Changing a nanobody's interface with a Hymenobacter DUF922 protein

The surface this nanobody covers is made of a strand, a nearby helix and the loops beside them, with exposed backbone and hydrophobic side chains lying among polar ones. The target is a DUF922 domain-containing protein from an unclassified Hymenobacter, possibly just one domain of it. All structures and binding outcomes here are computational estimates, and none has been measured.

The target sequence is: MAALTSANIDVQVGCKDFVFSSQVQAVFMPTESWVREATKASPELLRHEQLHFDITELYARRMRQKLSQTQFDCQHLQPKFQNLTKAMFSEWQREEARYDQATNHGLNKPQQQLWETQVQQKLAQLEQFALAQ

The starting nanobody is: EVQLVESGGGLVQAGESLRLSCAASGSIPGLLMVGWYRQPPGKQREGVAAITRNGDTDYAESVKGRFAISKANAKNTVYLQMNSLRPEDTAVYYCKVFLVLGAYWGQGTQVTVSS

Structure prediction before any mutation:
């Protein structure tokens, strides 16, 4: 399968007047080859790739939740902030791998449907951590 | 892998200026911020200045108003402009890059300020 997954989690930090802030966004950063292959992809493959982005958004919401529960000092980001980001990225990458494995990269339709349902339920549980739109 | 190269250090007289550079080679995915640190002779390494990816800056009290951190994103380079240098600023200066998955130090550059 071509490398059609181009979703990532972008993390930015700010420190203005000693006030810590962070922004976490699910982002889509396709390569040119990804765009070329996507125009040829079946609807089933595109559904599979859409769920990769949905999982990425789920973990962006989880990260926003964790960050809202923790106080950070602008001058002492290590180790606390980096430990959090490392853990969350590791969990996200493991979930992405489990998704591909369970669905055989979208070819296992019952598993694809199960994953779609479960991810949508989890997104709904974290709707308060969605970015405003 | 990230490799950092500091430059711009040297010997100067008190009151003079230097500009340090920290150039990153390779990919820096997940960049959070870059900091400048210094280690004076016989002392612990201490923070000097920091700049986040979005441009927010912070400084140690001892350098506020004299030092300025900036970046040139197109060059993957962060600068430390050091004005009104004092003998107390004598140290090895290091840059440190903070990424979401790790942190990396440069090799250090010596700054010596004579009275």
């Amino acid at each position: 399968m071509a490398a059609l997954t181009s979703a990532n989690i972008d993390v930015q930090v700010g420190c203005k007047d000693f006030v810590f802030s962070s922004q976490v966004q699910a982002v889509f950063m396709p390569t040119e080859s990804w765009v070329r292959e996507a125009t040829k992809a079946s609807p089933e493959l595109l559904r599979h790739e859409q769920l990769h982005f949905d999982i990425t958004e789920l973990y962006a919401r989880r990260m926003r939740q964790k960050l809202s529960q923790t106080q950070f000092d602008c001058q002492h980001l290590q180790p606390k902030f980096q430990n959090l980001t490392k853990a969350m990225f590791s969990e996200w990458q493991r979930e992405e791998a489990r998704y591909d494995q369970a669905t055989n990269h979208g070819l296992n339709k019952p598993q694809q449907q199960l994953w779609e349902t479960q991810v949508q339920q989890k997104l709904a549980q974290l709707e308060q951590f969605a970015l405003a739109q | 892998e990230v490799q950092l190269v500091e430059s711009g250090g040297g010997l100067v007289q008190a009151g003079e200026s230097l500009r340090l550079s920290c150039a990153a080679s390779g990919s820096i995915p997940g960049l959070l911020m870059v900091g400048w640190y210094r280690q004076p002779p016989g002392k612990q390494r201490e923070g000097v200045a920091a700049i986040t990816r979005n441009g927010d800056t912070d400084y140690a009290e001892s350098v506020k108003g004299r030092f300025a951190i900036s970046k040139a994103n197109a060059k993957n380079t962060v600068y430390l402009q050091m004005n009104s240098l004092r003998p107390e600023d004598t140290a090895v200066y290091y840059c440190k890059v903070f990424l979401v998955l790790g942190a990396y130090w440069g090799q250090g550059t010596q700054v010596t300020v004579s009275s």

Numbering is sequential along each chain and follows no antibody scheme. At the outset, the binder's CDR2 lies along the target strand, CDR3 meets the helix, and CDR1 reaches hydrophobic residues on both. Each step changes the template, meaning the best design so far.

The first step puts alanine in place of the binder's Arg53 and threonine in place of Val100, and predicted affinity is lower. Arg53 forms a salt bridge with target Asp10, hydrogen bonds to the Val11 backbone and rests against Gln12, while Val100 sits against target Val11 and Phe89. The variant has no reliable placement. Removing the charge or bringing a hydroxyl to a hydrophobic spot could each be responsible.

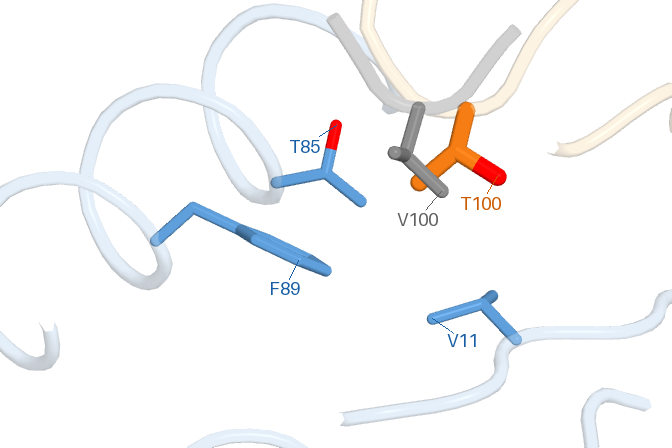
Threonine in place of Val100 near target Val11, Thr85 and Phe89, with the old side chain gray, the new one orange and target residues blue. In every panel, a dashed line is a polar contact in that particular model; the text follows the consensus of the predictions, so the two can differ.

Next come leucine in place of Thr57 and serine in place of Asp58, which together are predicted to boost binding. Position 57 only grazes target Cys15 before and after. Position 58 gives up a hydrogen bond to target Gln75 and now just brushes Cys15. Elsewhere, binder Thr52 gains contact with target Gly14, Phe98 with Leu77, and Val100 with Thr85. The binder may be seating more closely, though neither change can be credited alone. This becomes the template.

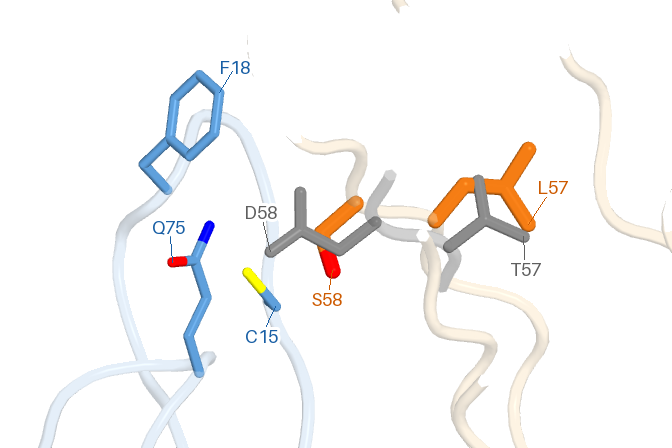
Leucine in place of Thr57 and serine in place of Asp58, with target Cys15, Phe18 and Gln75.

With leucine in place of the binder's Met33, predicted affinity is lower. Both side chains touch target Leu77, but over in CDR3, Val100 loses its side-chain contact with target Thr85, and Leu101 loses Lys86. Branched leucine may fit less easily than flexible methionine and shift the binder against the helix. Methionine stays.

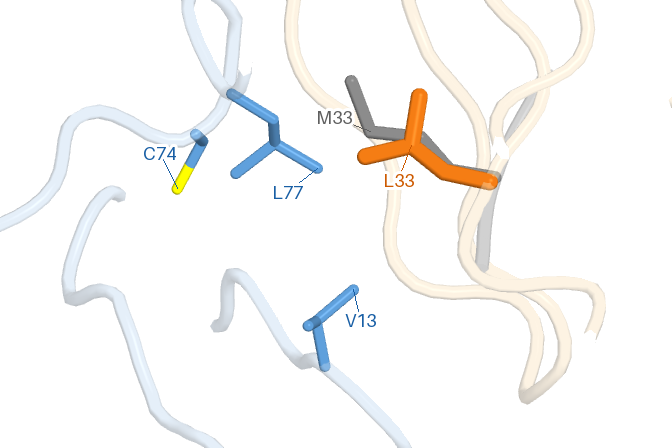
Leucine in place of Met33, with target Val13, Cys74 and Leu77.

Tyrosine in place of Ser58 is predicted to diminish binding sharply. The binder's serine makes only glancing contact with target Cys15, and with tyrosine the complex cannot be modelled with confidence. A lightly engaged position need not have spare room, and the ring is probably too large for this one.

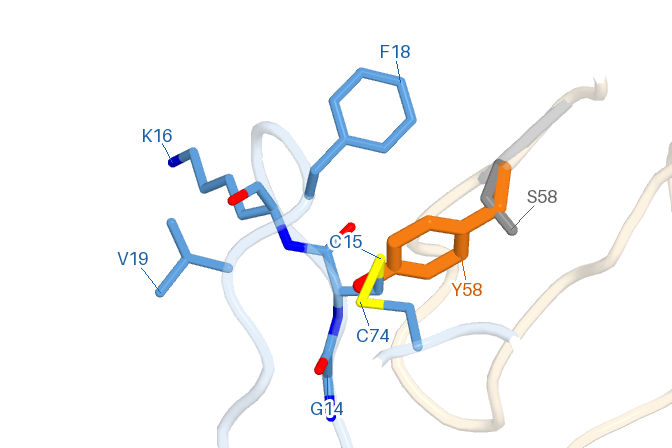
Tyrosine in place of Ser58, overlaid on the earlier pose, with target Gly14, Cys15, Lys16, Phe18, Val19 and Cys74.

For tryptophan in place of Asp56 together with histidine in place of Leu99, predicted affinity is much lower. Binder Asp56 lies against target Gly14 and Cys15 and hydrogen bonds to the Cys15 backbone, while Leu99 uses its own backbone to bond with target Gln82. No dependable arrangement emerges for the variant. Tryptophan cannot accept a hydrogen bond as aspartate does, which is a plausible cause, although the histidine may contribute.

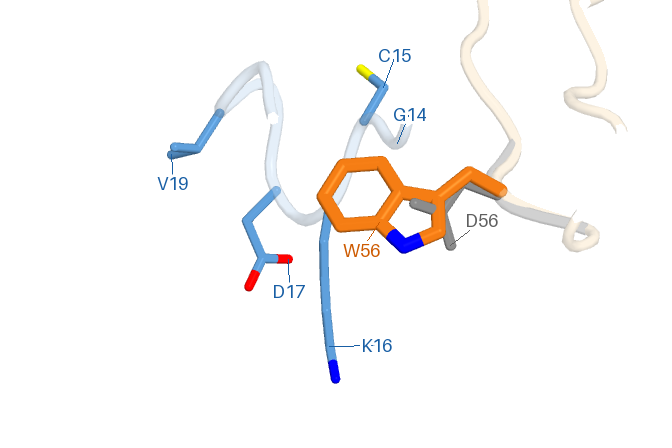
Tryptophan in place of Asp56, overlaid on the earlier pose, with target Gly14, Cys15, Lys16, Asp17 and Val19.

Serine in place of Pro29 and isoleucine in place of Leu57 leave predicted affinity about the same. Neither residue at binder position 29 has a lasting contact with the target, and isoleucine skims target Cys15 just as leucine does. That fits two peripheral positions, and the template keeps its proline and leucine.

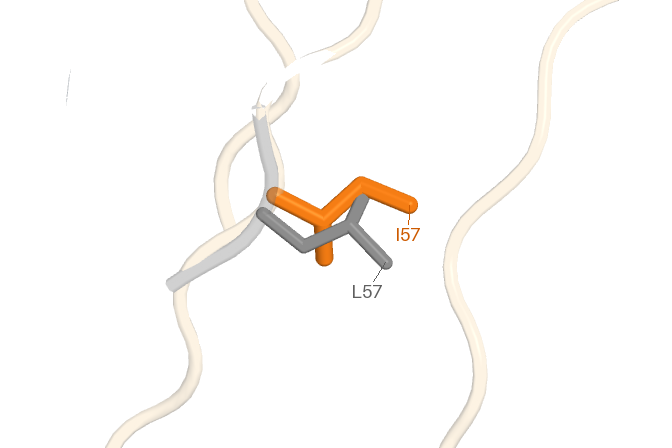
Isoleucine in place of Leu57, with no target residue near enough to draw.

The following step has methionine in place of Thr52 and valine in place of Leu99, and it is predicted to diminish binding greatly. Binder Thr52 nestles against target Val13 and Gly14, and the Leu99 backbone bonds to Gln82. The variant's position on the target is uncertain. Methionine may be too long to sit so near the strand, or valine may alter the shape of CDR3.

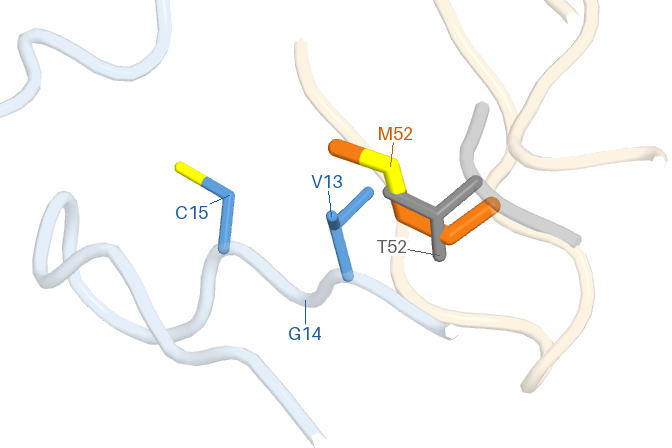
Methionine in place of Thr52, with target Val13, Gly14 and Cys15.

Predicted affinity is lower with valine in place of the binder's Leu57. Both residues make only marginal contact with target Cys15, so the contacts do not explain the difference. Leucine remains.

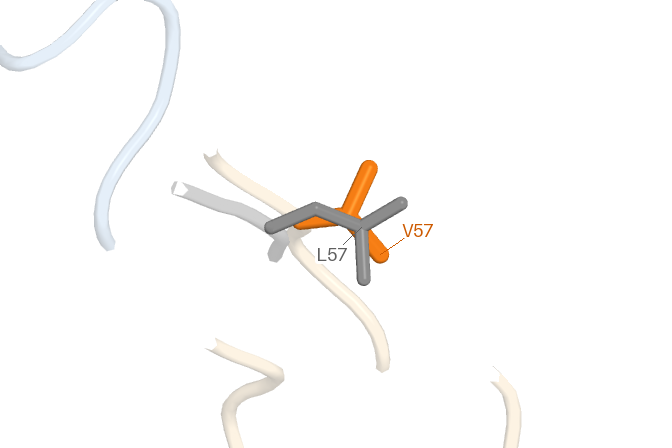
Valine in place of Leu57, with no target residue within drawing range.

Combining phenylalanine in place of Asp56 with serine in place of Val100 gives much lower predicted affinity. In the template, Asp56 bonds to the target's Cys15 backbone and Val100 fits against target Val11, Thr85 and Phe89. The variant settles into no trustworthy pose. Phenylalanine has no polar group for that bond and serine offers little hydrophobic surface, so either change could account for the loss.

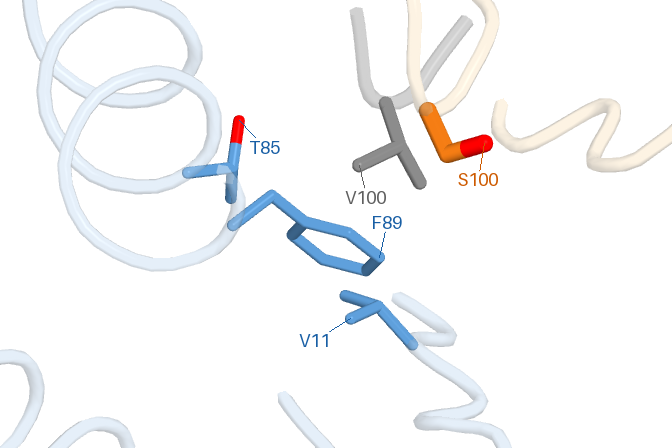
Serine in place of Val100, overlaid on the earlier pose, with target Val11, Thr85 and Phe89.

Glutamate in place of Arg53 and leucine in place of Asp56 are predicted to diminish binding severely. The binder's arginine pairs with target Asp10 and its aspartate with the Cys15 backbone, and without them no convincing complex is predicted. Glutamate would bring like charges together, while leucine would leave the backbone without its partner. The two effects cannot be separated here.

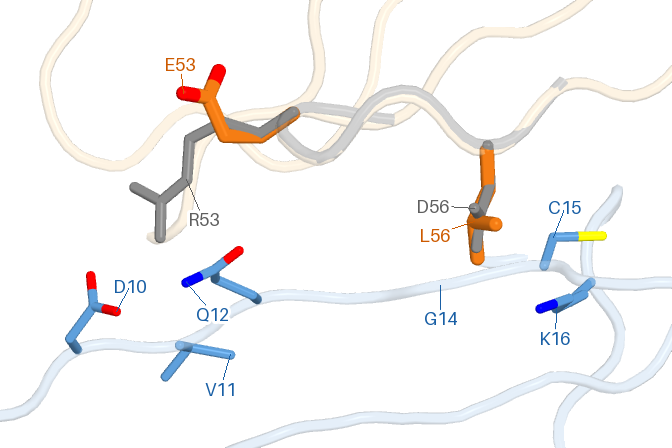
Glutamate in place of Arg53 and leucine in place of Asp56, overlaid on the earlier pose, with target Asp10, Val11, Gln12, Gly14, Cys15 and Lys16.

With serine in place of Pro29 and phenylalanine in place of Leu101, predicted affinity is much higher. Binder position 29 still makes no steady contact. Leu101 touches target Lys86 and Phe89, and phenylalanine keeps both, adds Thr85 and gains a backbone-involving hydrogen bond with Lys86. Binder Met33 also reaches target Cys15 and Cys74, and framework Tyr37 bonds to the Gln75 backbone. A flat ring covering more of the helix is the likelier explanation, though it is not tested alone. Both changes enter the template.

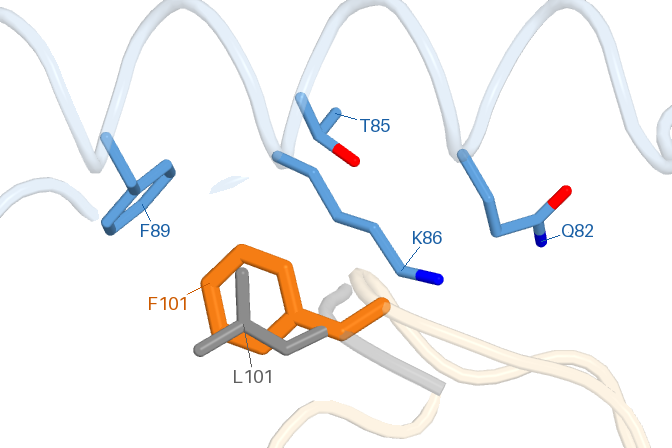
Phenylalanine in place of Leu101, with target Gln82, Thr85, Lys86 and Phe89.

Valine in place of Thr52, along with isoleucine in place of Phe101, makes predicted affinity much lower. Binder Thr52 now lies along target Val13, Gly14 and Cys15, and Phe101 covers Thr85, Lys86 and Phe89. The variant cannot be placed reliably. Valine has roughly threonine's shape without its hydroxyl, and isoleucine lacks the broad ring, so the fit could suffer on the strand, the helix or both.

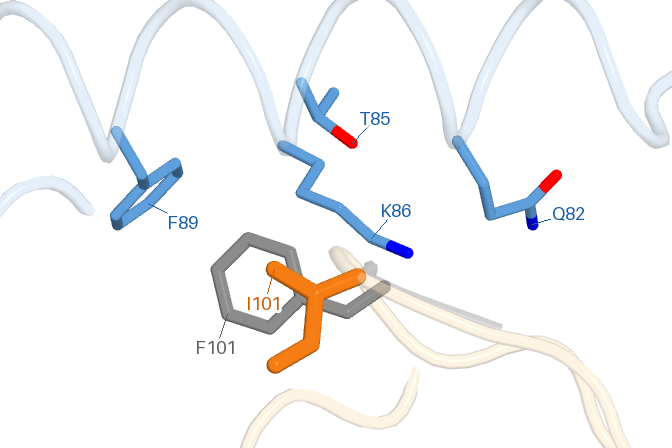
Isoleucine in place of Phe101, with target Gln82, Thr85, Lys86 and Phe89.

A step with glutamate in place of Arg53 and tryptophan in place of Phe101 is predicted to diminish binding strongly. The template's Arg53 holds target Asp10 and Gln12 while Phe101 rests on the helix, but the variant has no well-defined binding mode. Charge repulsion from Asp10 could be enough, so this says little about whether tryptophan alone would fit.

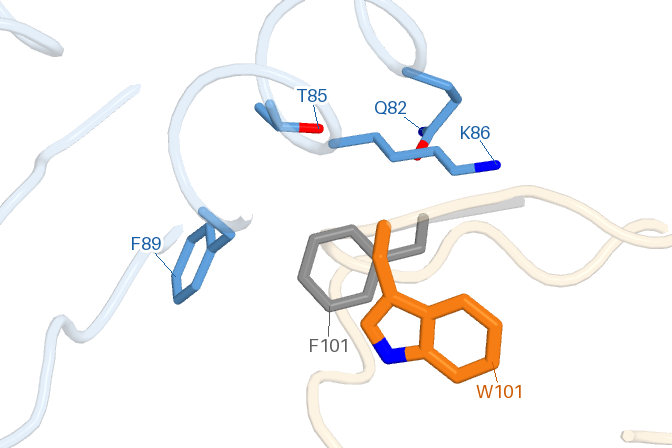
Tryptophan in place of Phe101, with target Gln82, Thr85, Lys86 and Phe89.

Aspartate in place of the binder's Phe98 is predicted to boost binding substantially. Both residues touch target Leu77, but the surrounding bonds shift. The backbones of binder Leu99 and Gly102 gain hydrogen bonds to target Gln78, while Lys96 loses its bond to Gln78, Leu99 its bond to Gln82, and Met33 its contact with Cys15. Aspartate is no obvious partner for leucine, so the benefit may come from a smaller residue letting CDR3 settle around Gln78. The change is carried forward.

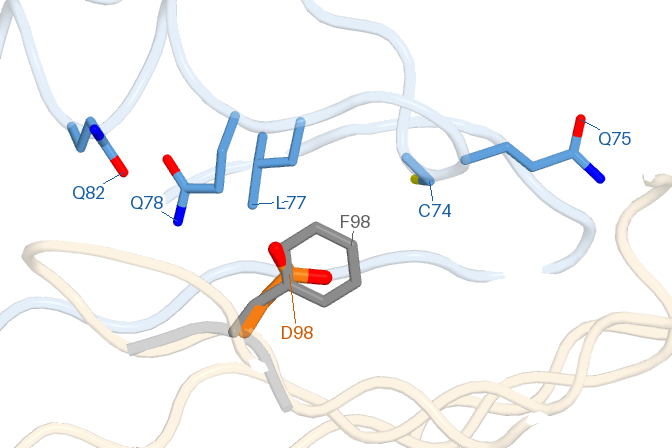
Aspartate in place of Phe98, with target Cys74, Gln75, Leu77, Gln78 and Gln82.

Predicted affinity is much lower with phenylalanine in place of Leu32 and leucine in place of Met33. Binder Leu32 contacts target Val11, Gln12, Val13 and Phe81, whereas phenylalanine keeps Val13 and Phe81 but trades the others for Leu77. Position 33 retains Cys74 and loses Leu77. Binder Asp98 gains a hydrogen bond to target Gln78, but Thr52 loses Val13. The pair seems to loosen the hold on the strand, and leucine at 33 has already proved unfavorable alone on an earlier template.

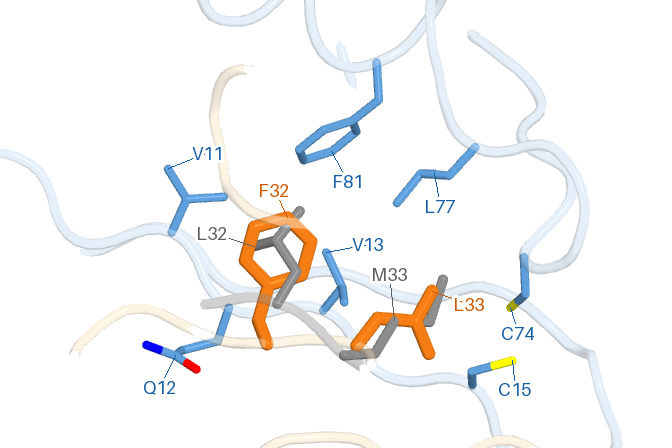
Phenylalanine in place of Leu32 and leucine in place of Met33, with target Val11, Gln12, Val13, Cys15, Cys74, Leu77 and Phe81.

Isoleucine in place of the binder's Thr52 is predicted to diminish binding markedly. Threonine fits against target Val13, Gly14 and Cys15, while isoleucine leaves the pose unresolved. This change stands alone, so the position itself is sensitive. Considered alongside the methionine and valine variants, it suggests that threonine's hydroxyl may matter as well as its small size.

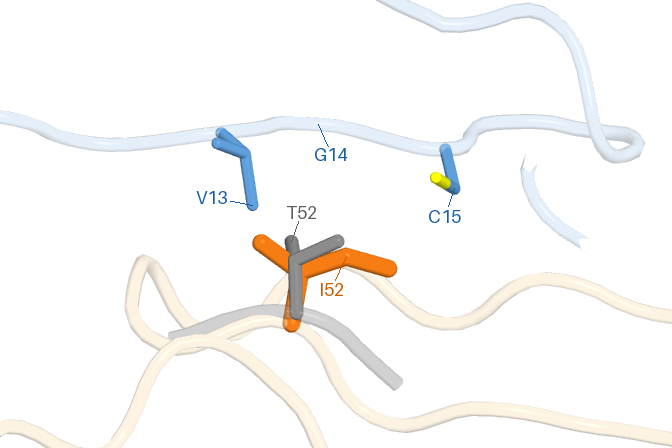
Isoleucine in place of Thr52, with target Val13, Gly14 and Cys15.

The best design overall carries Ser29, Leu57, Ser58, Asp98 and Phe101. Its predicted affinity is much higher than the starting nanobody's, and its interface is modelled with confidence.

Its sequence is: EVQLVESGGGLVQAGESLRLSCAASGSISGLLMVGWYRQPPGKQREGVAAITRNGDLSYAESVKGRFAISKANAKNTVYLQMNSLRPEDTAVYYCKVDLVFGAYWGQGTQVTVSS

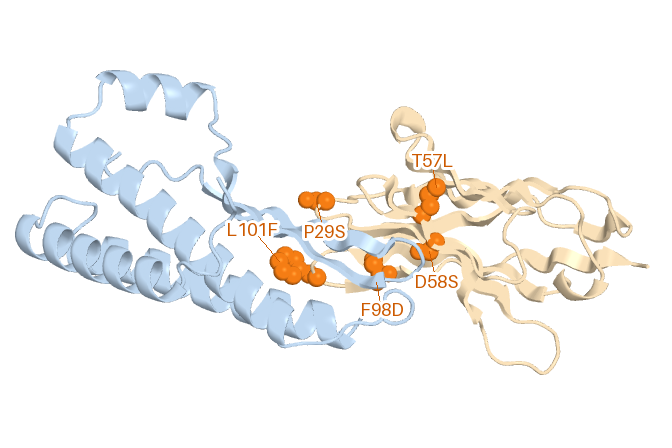
The whole final complex, with the target pale blue, the binder pale orange and side chains that differ from the start as orange spheres.

Along the target strand, the predictions favor a compact, polar CDR2. That means threonine at binder position 52, a positive charge at 53 facing target Asp10, and a hydrogen-bond acceptor at 56 for the Cys15 backbone, although 53 and 56 are only changed in pairs with other changes. Position 58 suits a small polar residue, and in the final model its serine bonds to the backbone of target Cys15, Asp17 and Phe18. Leucine or isoleucine serves at 57.

Toward the helix, the predictions favor hydrophobic side chains of the right shape: binder Leu32 against target Val11, Val13 and Phe81, Met33 against Cys74 and Leu77, Val100 against Val11 and Thr85, and Phe101 across Thr85, Lys86 and Phe89. Aspartate is preferred to phenylalanine at 98, with the nearby CDR3 backbone bonding to target Gln78. They argue against hydrophobic replacements at 52, tyrosine at 58, leucine at 33 and valine at 57. With less certainty, they also disfavor an acid at 53, hydrophobic residues at 56 and polar ones at 100.